# Reshaping a nanobody against a pentatricopeptide repeat protein

The target is a pentatricopeptide repeat-containing protein from Symbiodinium.

Target sequence: MNELLSASVSRDGIKRALTSWGDGLLRARSAEGKKALQELAQRRPGAFCHVLDLVRAGEAPKTLPLRKKHVHTAILAFGKEQLWQQALRLFSAMPEAKLRPGVISFNATISALEKAVDF

Starting nanobody, numbered sequentially along the chain: QVKLEESGGGLVQAGGSLRLSCAASGRIFSNSIMGWFRQTPGKERELVAAIDPSGSSTHYADSVKGRFTISRDNAKSTVYLQMNSLKPEDTAVYYCAALSISTYEAYWGPGTQVTVSS

Predicted starting complex, target first:
Amino acid sequence: MNELLSASVSRDGIKRALTSWGDGLLRARSAEGKKALQELAQRRPGAFCHVLDLVRAGEAPKTLPLRKKHVHTAILAFGKEQLWQQALRLFSAMPEAKLRPGVISFNATISALEKAVDF
Amino acid sequence: QVKLEESGGGLVQAGGSLRLSCAASGRIFSNSIMGWFRQTPGKERELVAAIDPSGSSTHYADSVKGRFTISRDNAKSTVYLQMNSLKPEDTAVYYCAALSISTYEAYWGPGTQVTVSS
């Protein structure tokens, strides 16, 4: 599951990495898919945004094991980089990716914002 | 242009209560996370409380949890901060903020002074 971590940072590179798994393989090895998504969200949150964009566009495999936890990880990763607008974009994109934001989602977003928002 | 205006600040005895209001002009309010921040001289601004656009999720700093309550009235484009059991360490300038989820911009009020005497 280093295909996502070694993929080009471009949207097309991420799309190719996700589709190389196919729906059957993602279903059979969903734990590896979840781990890869977690590592991508933690280590390359900008590239992780492309996963969410593909899901919103209906261009990701339908068996992709995407969880709210992955989005929360990317939100917090953007917060550490002082990129509060990107964290807010991820939060606002959750409903369109069919991930209903809850209290944990909101708290992650506020944590990313509280030290980075300028006067 | 969006304008935010705080009111309700002032001087209060320790243990007392105040309610801050922040009225927003324009249509940005309904698509914004609303928040209260505070700053004391010589310190960085800190988040006090935040509320999502629907009002269903709230967040509080540990230092105010259980004492302060954030709420919003979307029909009036107003966010509130009810501050109970006030302590001298709550003394600060309180700023209202709107963090738009549609434009990804932050809007700030001019601030209102809250002073809690011991």

Every structure and every effect on binding described here was computed by a structure prediction model, not measured, and real binding may differ.

## Round 1: L99F and S100P

The first round changed two neighbours in the binder's CDR3. L99 made only glancing contact with the target's L88, L113 and V117, while S100 brushed L88. The replacements were phenylalanine at 99 and proline at 100.

With L99F and S100P applied together, binding to the target was presumably maintained, so the starting design remained the incumbent. F99 now lay firmly against L113 and A116, but P100 still only brushed L88. Elsewhere, A50 lost its contact with F106 and Y104 lost one with Q85. One possible reading is that a gain at one position was offset by a cost at the other, though the pair alone could not show it.

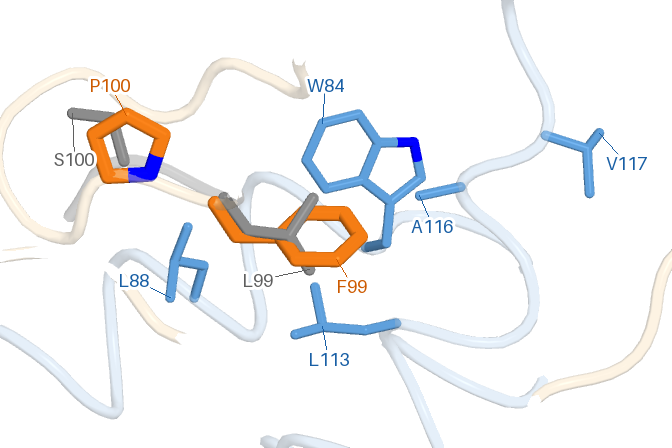
L99F and S100P near the target's W84, L88, L113, A116 and V117, with old side chains in gray, new ones in orange and target residues in blue. In every panel, a dashed line is a polar contact in that particular model; the discussion ignores those that don't recur across predictions.

## Round 2: L99F

This round made the phenylalanine replacement alone, leaving S100 in place. The starting point was the same: a CDR3 leucine with only light contact with L88, L113 and V117.

Binding to the target under L99F was predicted to be improved, and by a wide margin. L99F was carried forward as the new incumbent. F99 again settled on L113 and A116, and this time the binder's I33 reached L113 while F37 and R45 reached V117. The larger aromatic side chain probably covers more of this greasy patch. Comparison with the previous round suggests that S100P had cancelled the benefit.

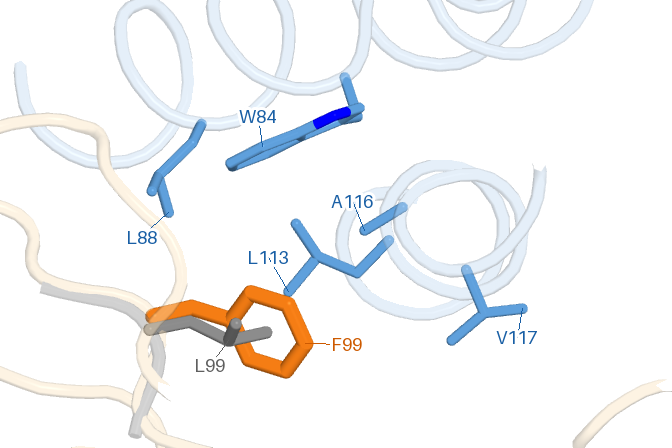
L99F alone, beside the target's W84, L88, L113, A116 and V117.

## Round 3: A50F

A50, in CDR2, is a small residue that rested against the target's F106 and I110. The replacement put a phenylalanine there.

If A50F was applied to the binder, binding was expected to go down, and the incumbent stayed. F50 kept I110 and gained L113, but lost F106. Nearby, H59 also lost F106 and L47 lost I110. The likely reason is size: a bulky ring where alanine had fitted seems to have displaced its neighbours' contacts.

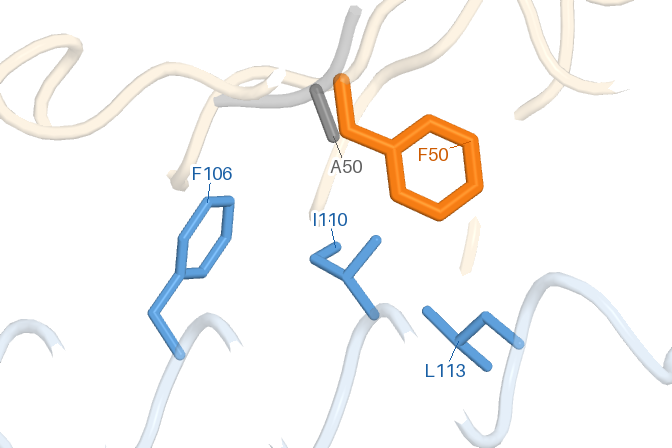
A50F beside the target's F106, I110 and L113.

## Round 4: S100T

S100, in CDR3, just grazed the target's L88. Threonine keeps the hydroxyl group and adds one methyl.

With S100T applied, binding to the target was presumably reduced, so the incumbent was kept. T100 grazed L88 exactly as serine had, and no other contact changed. The contacts therefore do not explain the loss.

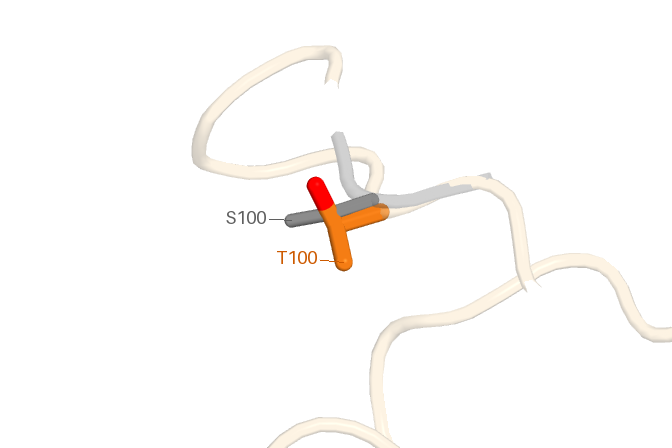
S100T, where no target residue lies close enough to be drawn.

## Round 5: E105S

E105, also in CDR3, carries a negative charge and touched the target's W84 and Q85 only lightly. Serine is smaller and uncharged.

Binding to the target under E105S was predicted to be preserved, with no meaningful change in either direction, and the incumbent stood. S105 kept a light touch on W84 and lost the one on Q85. The glutamate probably contributed little here, since it formed no salt bridge or hydrogen bond with the target.

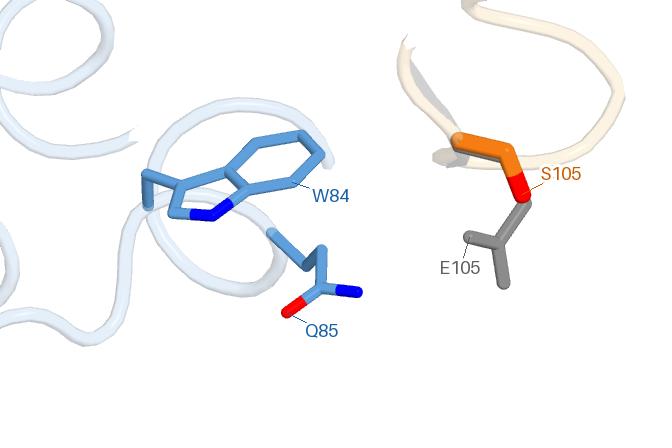
E105S beside the target's W84 and Q85.

## Round 6: Y104S and E105H

Y104 was a busy CDR3 residue. Its backbone hydrogen-bonded to the target's Q85, its side chain hydrogen-bonded to S92, and it lay against L88 and R89. Serine replaced it, while histidine replaced the lightly engaged E105.

If Y104S and E105H were applied to the binder, binding was expected to go down sharply, and the incumbent was unchanged. S104 made a hydrogen bond to R89 and touched Q85, but the links to L88 and S92 were gone. H105 still only skimmed W84. Losing the large aromatic side chain is a plausible cause, although the two replacements were not separated.

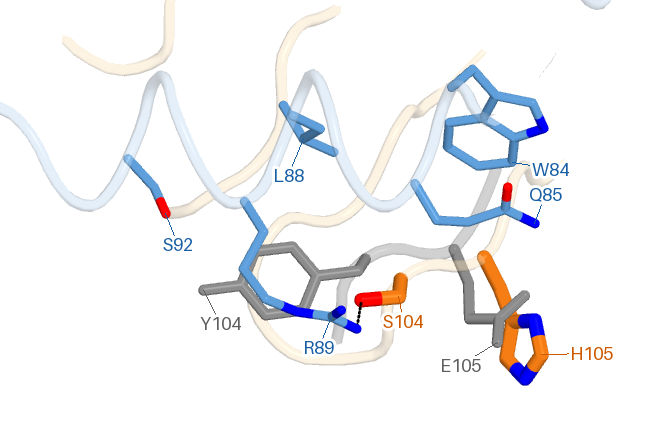
Y104S and E105H beside the target's W84, Q85, L88, R89 and S92.

## Round 7: A50R and S57Q

Both positions are in CDR2. A50 rested on the target's F106 and I110, and S57 on F106. Arginine went in at 50 and glutamine at 57, two longer and more polar side chains.

With A50R and S57Q applied, binding to the target was presumably reduced by a large amount, and the incumbent held. The model could not place this variant reliably, so its new contacts cannot be read. A charged arginine facing F106 and I110 would be a poor match, but the blame cannot be divided between the two.

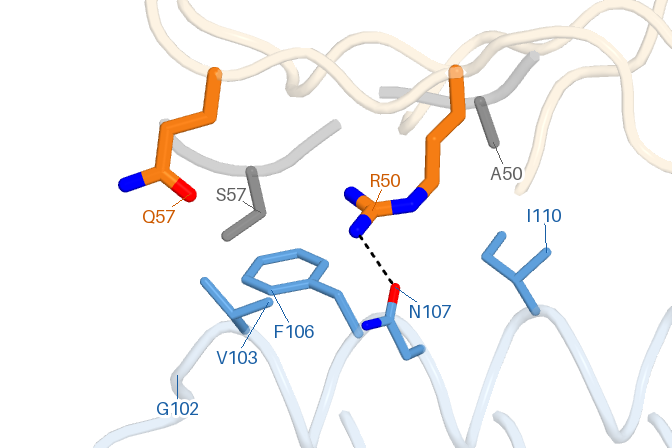
A50R and S57Q beside the target's G102, V103, F106, N107 and I110.

## Round 8: S57N and F99L

S57 in CDR2 lay against the target's F106, and F99 in CDR3 against L113 and A116. Asparagine replaced the serine, and leucine returned at 99.

Binding to the target under S57N and F99L was predicted to be badly impaired, so the incumbent remained. N57 kept F106, touched V103 and hydrogen-bonded to that residue's backbone. L99 held L113 but lost A116, and I33 lost both F91 and L113. Since round 2 had already favoured phenylalanine over leucine at 99, the reversal there probably outweighed anything gained at 57.

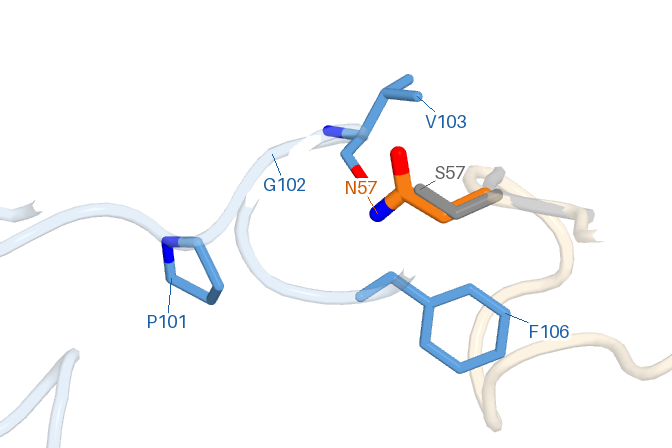
S57N beside the target's P101, G102, V103 and F106.

## Round 9: I33Y and I51W

I33, in CDR1, sat against the target's F91, F106 and L113. I51, in CDR2, only grazed F106. The replacements were two larger aromatics, tyrosine at 33 and tryptophan at 51.

If I33Y and I51W were applied to the binder, binding was expected to go down a great deal, and the incumbent was retained. The model gave no dependable placement, so there are no new contacts to interpret. Crowding from the added bulk is a reasonable guess, but either residue could be responsible.

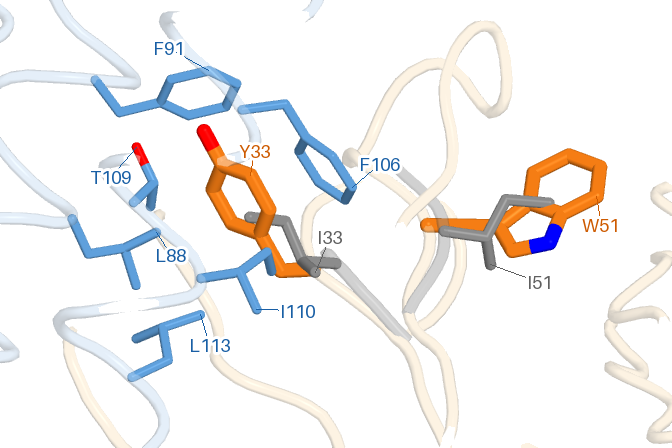
I33Y and I51W laid onto the earlier design's pose, near the target's L88, F91, F106, T109, I110 and L113.

## Round 10: S57N and I101L

S57 still rested on the target's F106. I101, in CDR3, lay against L88 and S92. Asparagine was placed at 57 and leucine, an isomer of isoleucine, at 101.

With S57N and I101L applied, binding to the target was presumably enhanced, and both replacements joined L99F in a new incumbent. L101 kept L88 and S92 and added F91, while N57 stayed on F106. The binder's F37, R45 and W108 all lost V117, so the gain was not a matter of more contacts everywhere. Leucine's different shape may suit the L88 and F91 surface better, but the two replacements share the credit.

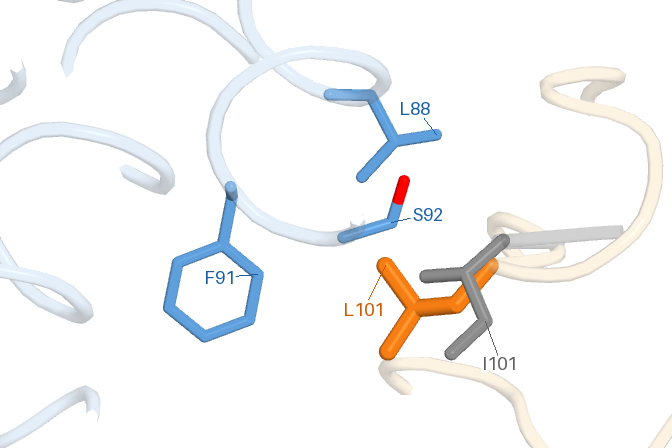
I101L beside the target's L88, F91 and S92.

## Round 11: I33T and F99L

I33 touched the target's F91, F106 and L113, and F99 touched L113 and A116. Threonine, smaller and more polar, replaced the isoleucine, and leucine replaced the phenylalanine.

Binding to the target under I33T and F99L was predicted to be severely impaired, leaving the incumbent in place. The modelled pose was too uncertain to yield contacts. Both replacements remove hydrophobic bulk facing L113, which may be why they fared so poorly together.

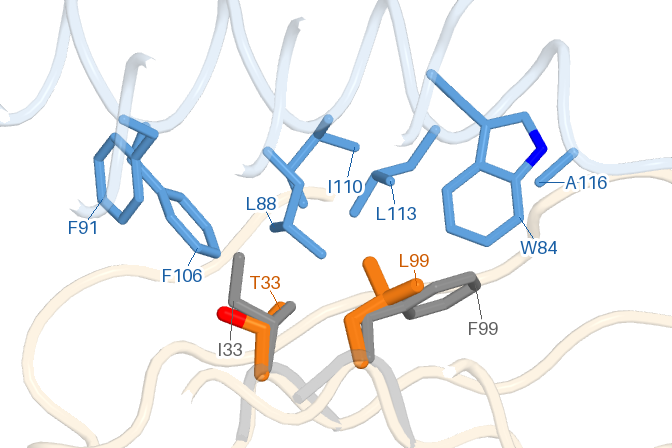
I33T and F99L laid onto the earlier design's pose, near the target's W84, L88, F91, F106, I110, L113 and A116.

## Round 12: S100D and Y104P

S100 skimmed the target's L88. Y104 held Q85 through its backbone and S92 through its side chain, and lay on L88 and R89. Aspartate replaced the serine and proline the tyrosine.

If S100D and Y104P were applied to the binder, binding was expected to go down, and the incumbent stayed. P104 kept the backbone hydrogen bond to Q85 and the contacts with L88 and R89, but a proline side chain cannot hydrogen-bond to S92. That loss is a likely contributor, though D100 may have added to it.

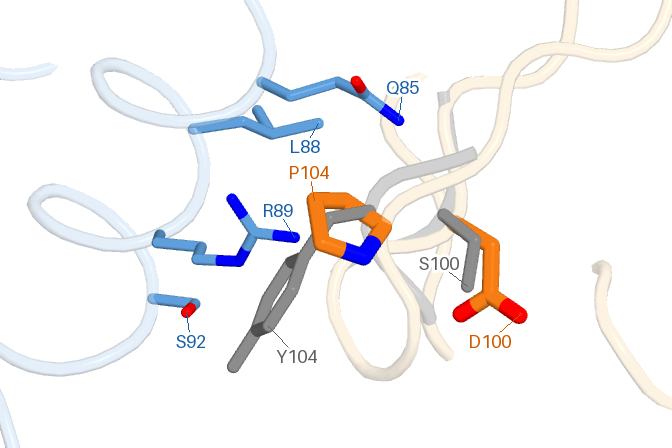
S100D and Y104P beside the target's Q85, L88, R89 and S92.

## Round 13: L101T and E105S

L101 lay against the target's L88, F91 and S92, while E105 barely met W84 and Q85. Threonine went in at 101 and serine at 105.

With L101T and E105S applied, binding to the target was presumably reduced, and the incumbent was kept. T101 held only S92, losing both hydrophobic partners. E105S had been neutral by itself in an earlier incumbent, so the shorter, more polar threonine is the likelier cause.

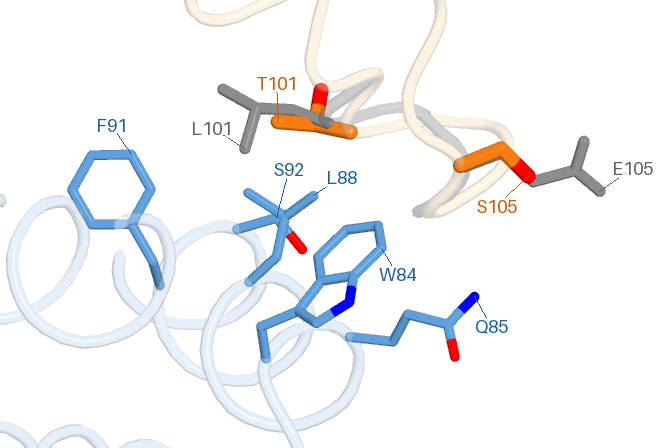
L101T and E105S beside the target's W84, Q85, L88, F91 and S92.

## Round 14: T58W

T58, in CDR2, made slight contact with the target's F106 and N107. Tryptophan is far larger and aromatic.

Binding to the target under T58W was predicted to be preserved, about level with the incumbent, which was not replaced. W58 touched the same two residues just as slightly, and N57 gained a hydrogen bond to the backbone of V103. The extra bulk apparently found little new surface to cover.

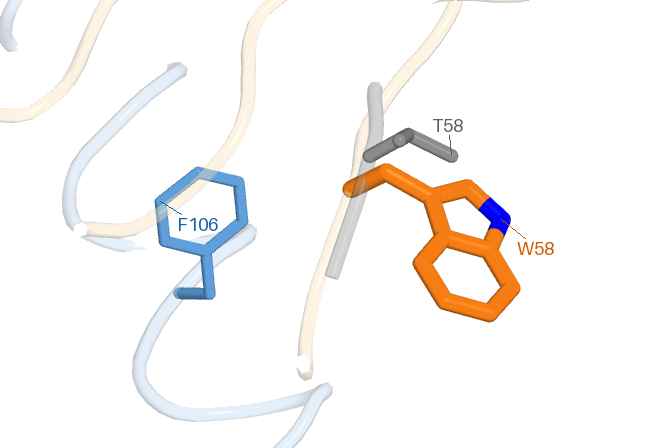
T58W beside the target's F106.

## Round 15: L101Y

L101 was tested again, this time alone. It lay against the target's L88, F91 and S92, and tyrosine offered an aromatic ring and a hydroxyl.

If L101Y was applied to the binder, binding was expected to go down, so the incumbent survived. Y101 touched the same three residues, and F37 and R45 regained V117. However, Y104 lost its backbone hydrogen bond to Q85. The larger side chain may have disturbed that neighbouring contact.

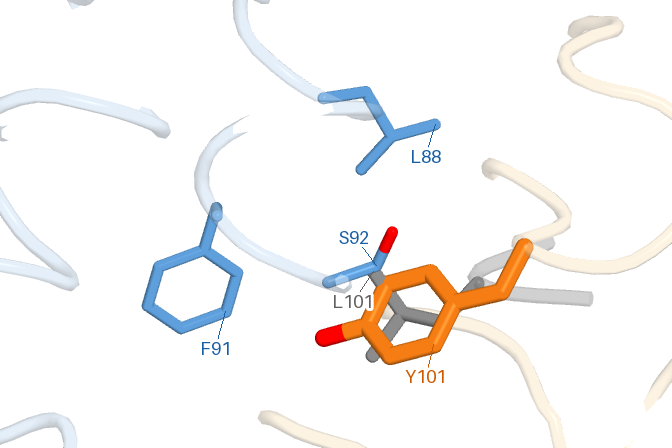
L101Y beside the target's L88, F91 and S92.

## Round 16: N57R and Y104D

N57 rested on the target's F106, and Y104 kept its hydrogen bonds to Q85 and S92 and its contacts with L88 and R89. Arginine replaced the asparagine and aspartate the tyrosine.

With N57R and Y104D applied, binding to the target was presumably reduced, and heavily, so the incumbent stood. R57 spread over G102, V103 and F106, while D104 formed a salt bridge with R89 and kept both hydrogen bonds. Yet L88 was lost at 104, as was H59's hydrogen bond to N107. The new charge pairing evidently did not make up for the losses, and the two replacements cannot be told apart.

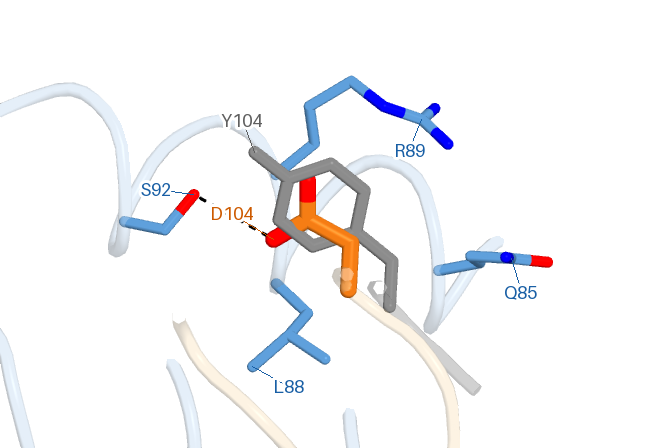
Y104D beside the target's Q85, L88, R89 and S92.

## Round 17: I33N

I33 was replaced alone here. It lay against the target's F91, F106 and L113, and asparagine is polar and similar in size.

Binding to the target under I33N was predicted to be greatly impaired, and the incumbent was unchanged. N33 only grazed L88, F91, F106 and T109. A polar side chain is probably a poor partner for this hydrophobic surface.

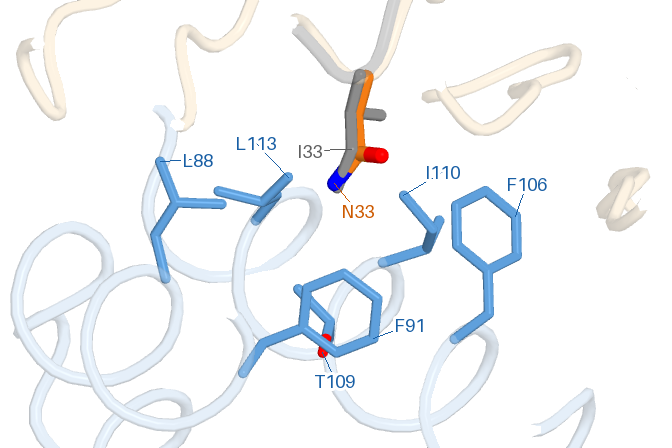
I33N beside the target's L88, F91, F106, T109, I110 and L113.

## The final design

The best design overall was the incumbent from round 10, carrying S57N, L99F and I101L, with predicted binding far better than the start.

Final nanobody: QVKLEESGGGLVQAGGSLRLSCAASGRIFSNSIMGWFRQTPGKERELVAAIDPSGSNTHYADSVKGRFTISRDNAKSTVYLQMNSLKPEDTAVYYCAAFSLSTYEAYWGPGTQVTVSS

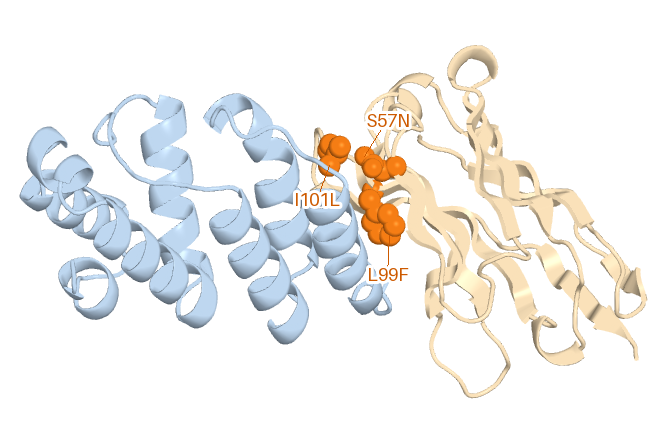
The whole final complex, with the target in pale blue, the binder in pale orange and the side chains that differ from the start as orange spheres.

## What this target wants from a binder

The predictions favor a hydrophobic core that matches the target's F91, F106, I110, L113 and A116. At 99, phenylalanine is the clearest preference, far ahead of leucine. At 33, isoleucine should stay: asparagine alone was heavily penalised, and threonine and tyrosine did badly in pairs. At 101, leucine looks best, with tyrosine worse alone and threonine worse alongside E105S. Its advantage over isoleucine was seen only together with S57N.

Position 50 favors a small side chain, since phenylalanine hurt and arginine failed in a pair. At 57, asparagine is acceptable and perhaps helpful, while glutamine and arginine appeared only in poor pairs. Y104 is best left as an aromatic that can also hydrogen-bond: serine, proline and aspartate all came with losses, though always beside another replacement. S100 also merits caution, because even threonine was unfavorable, for no visible reason.

Positions 58 and 105 look more forgiving, as T58W and E105S were each neutral alone. Finally, added contacts are a weak guide by themselves. Framework contacts with V117 disappeared in one improved design and returned in a worse one, so keeping the central hydrophobic fit and the Y104 hydrogen bonds seems the better aim.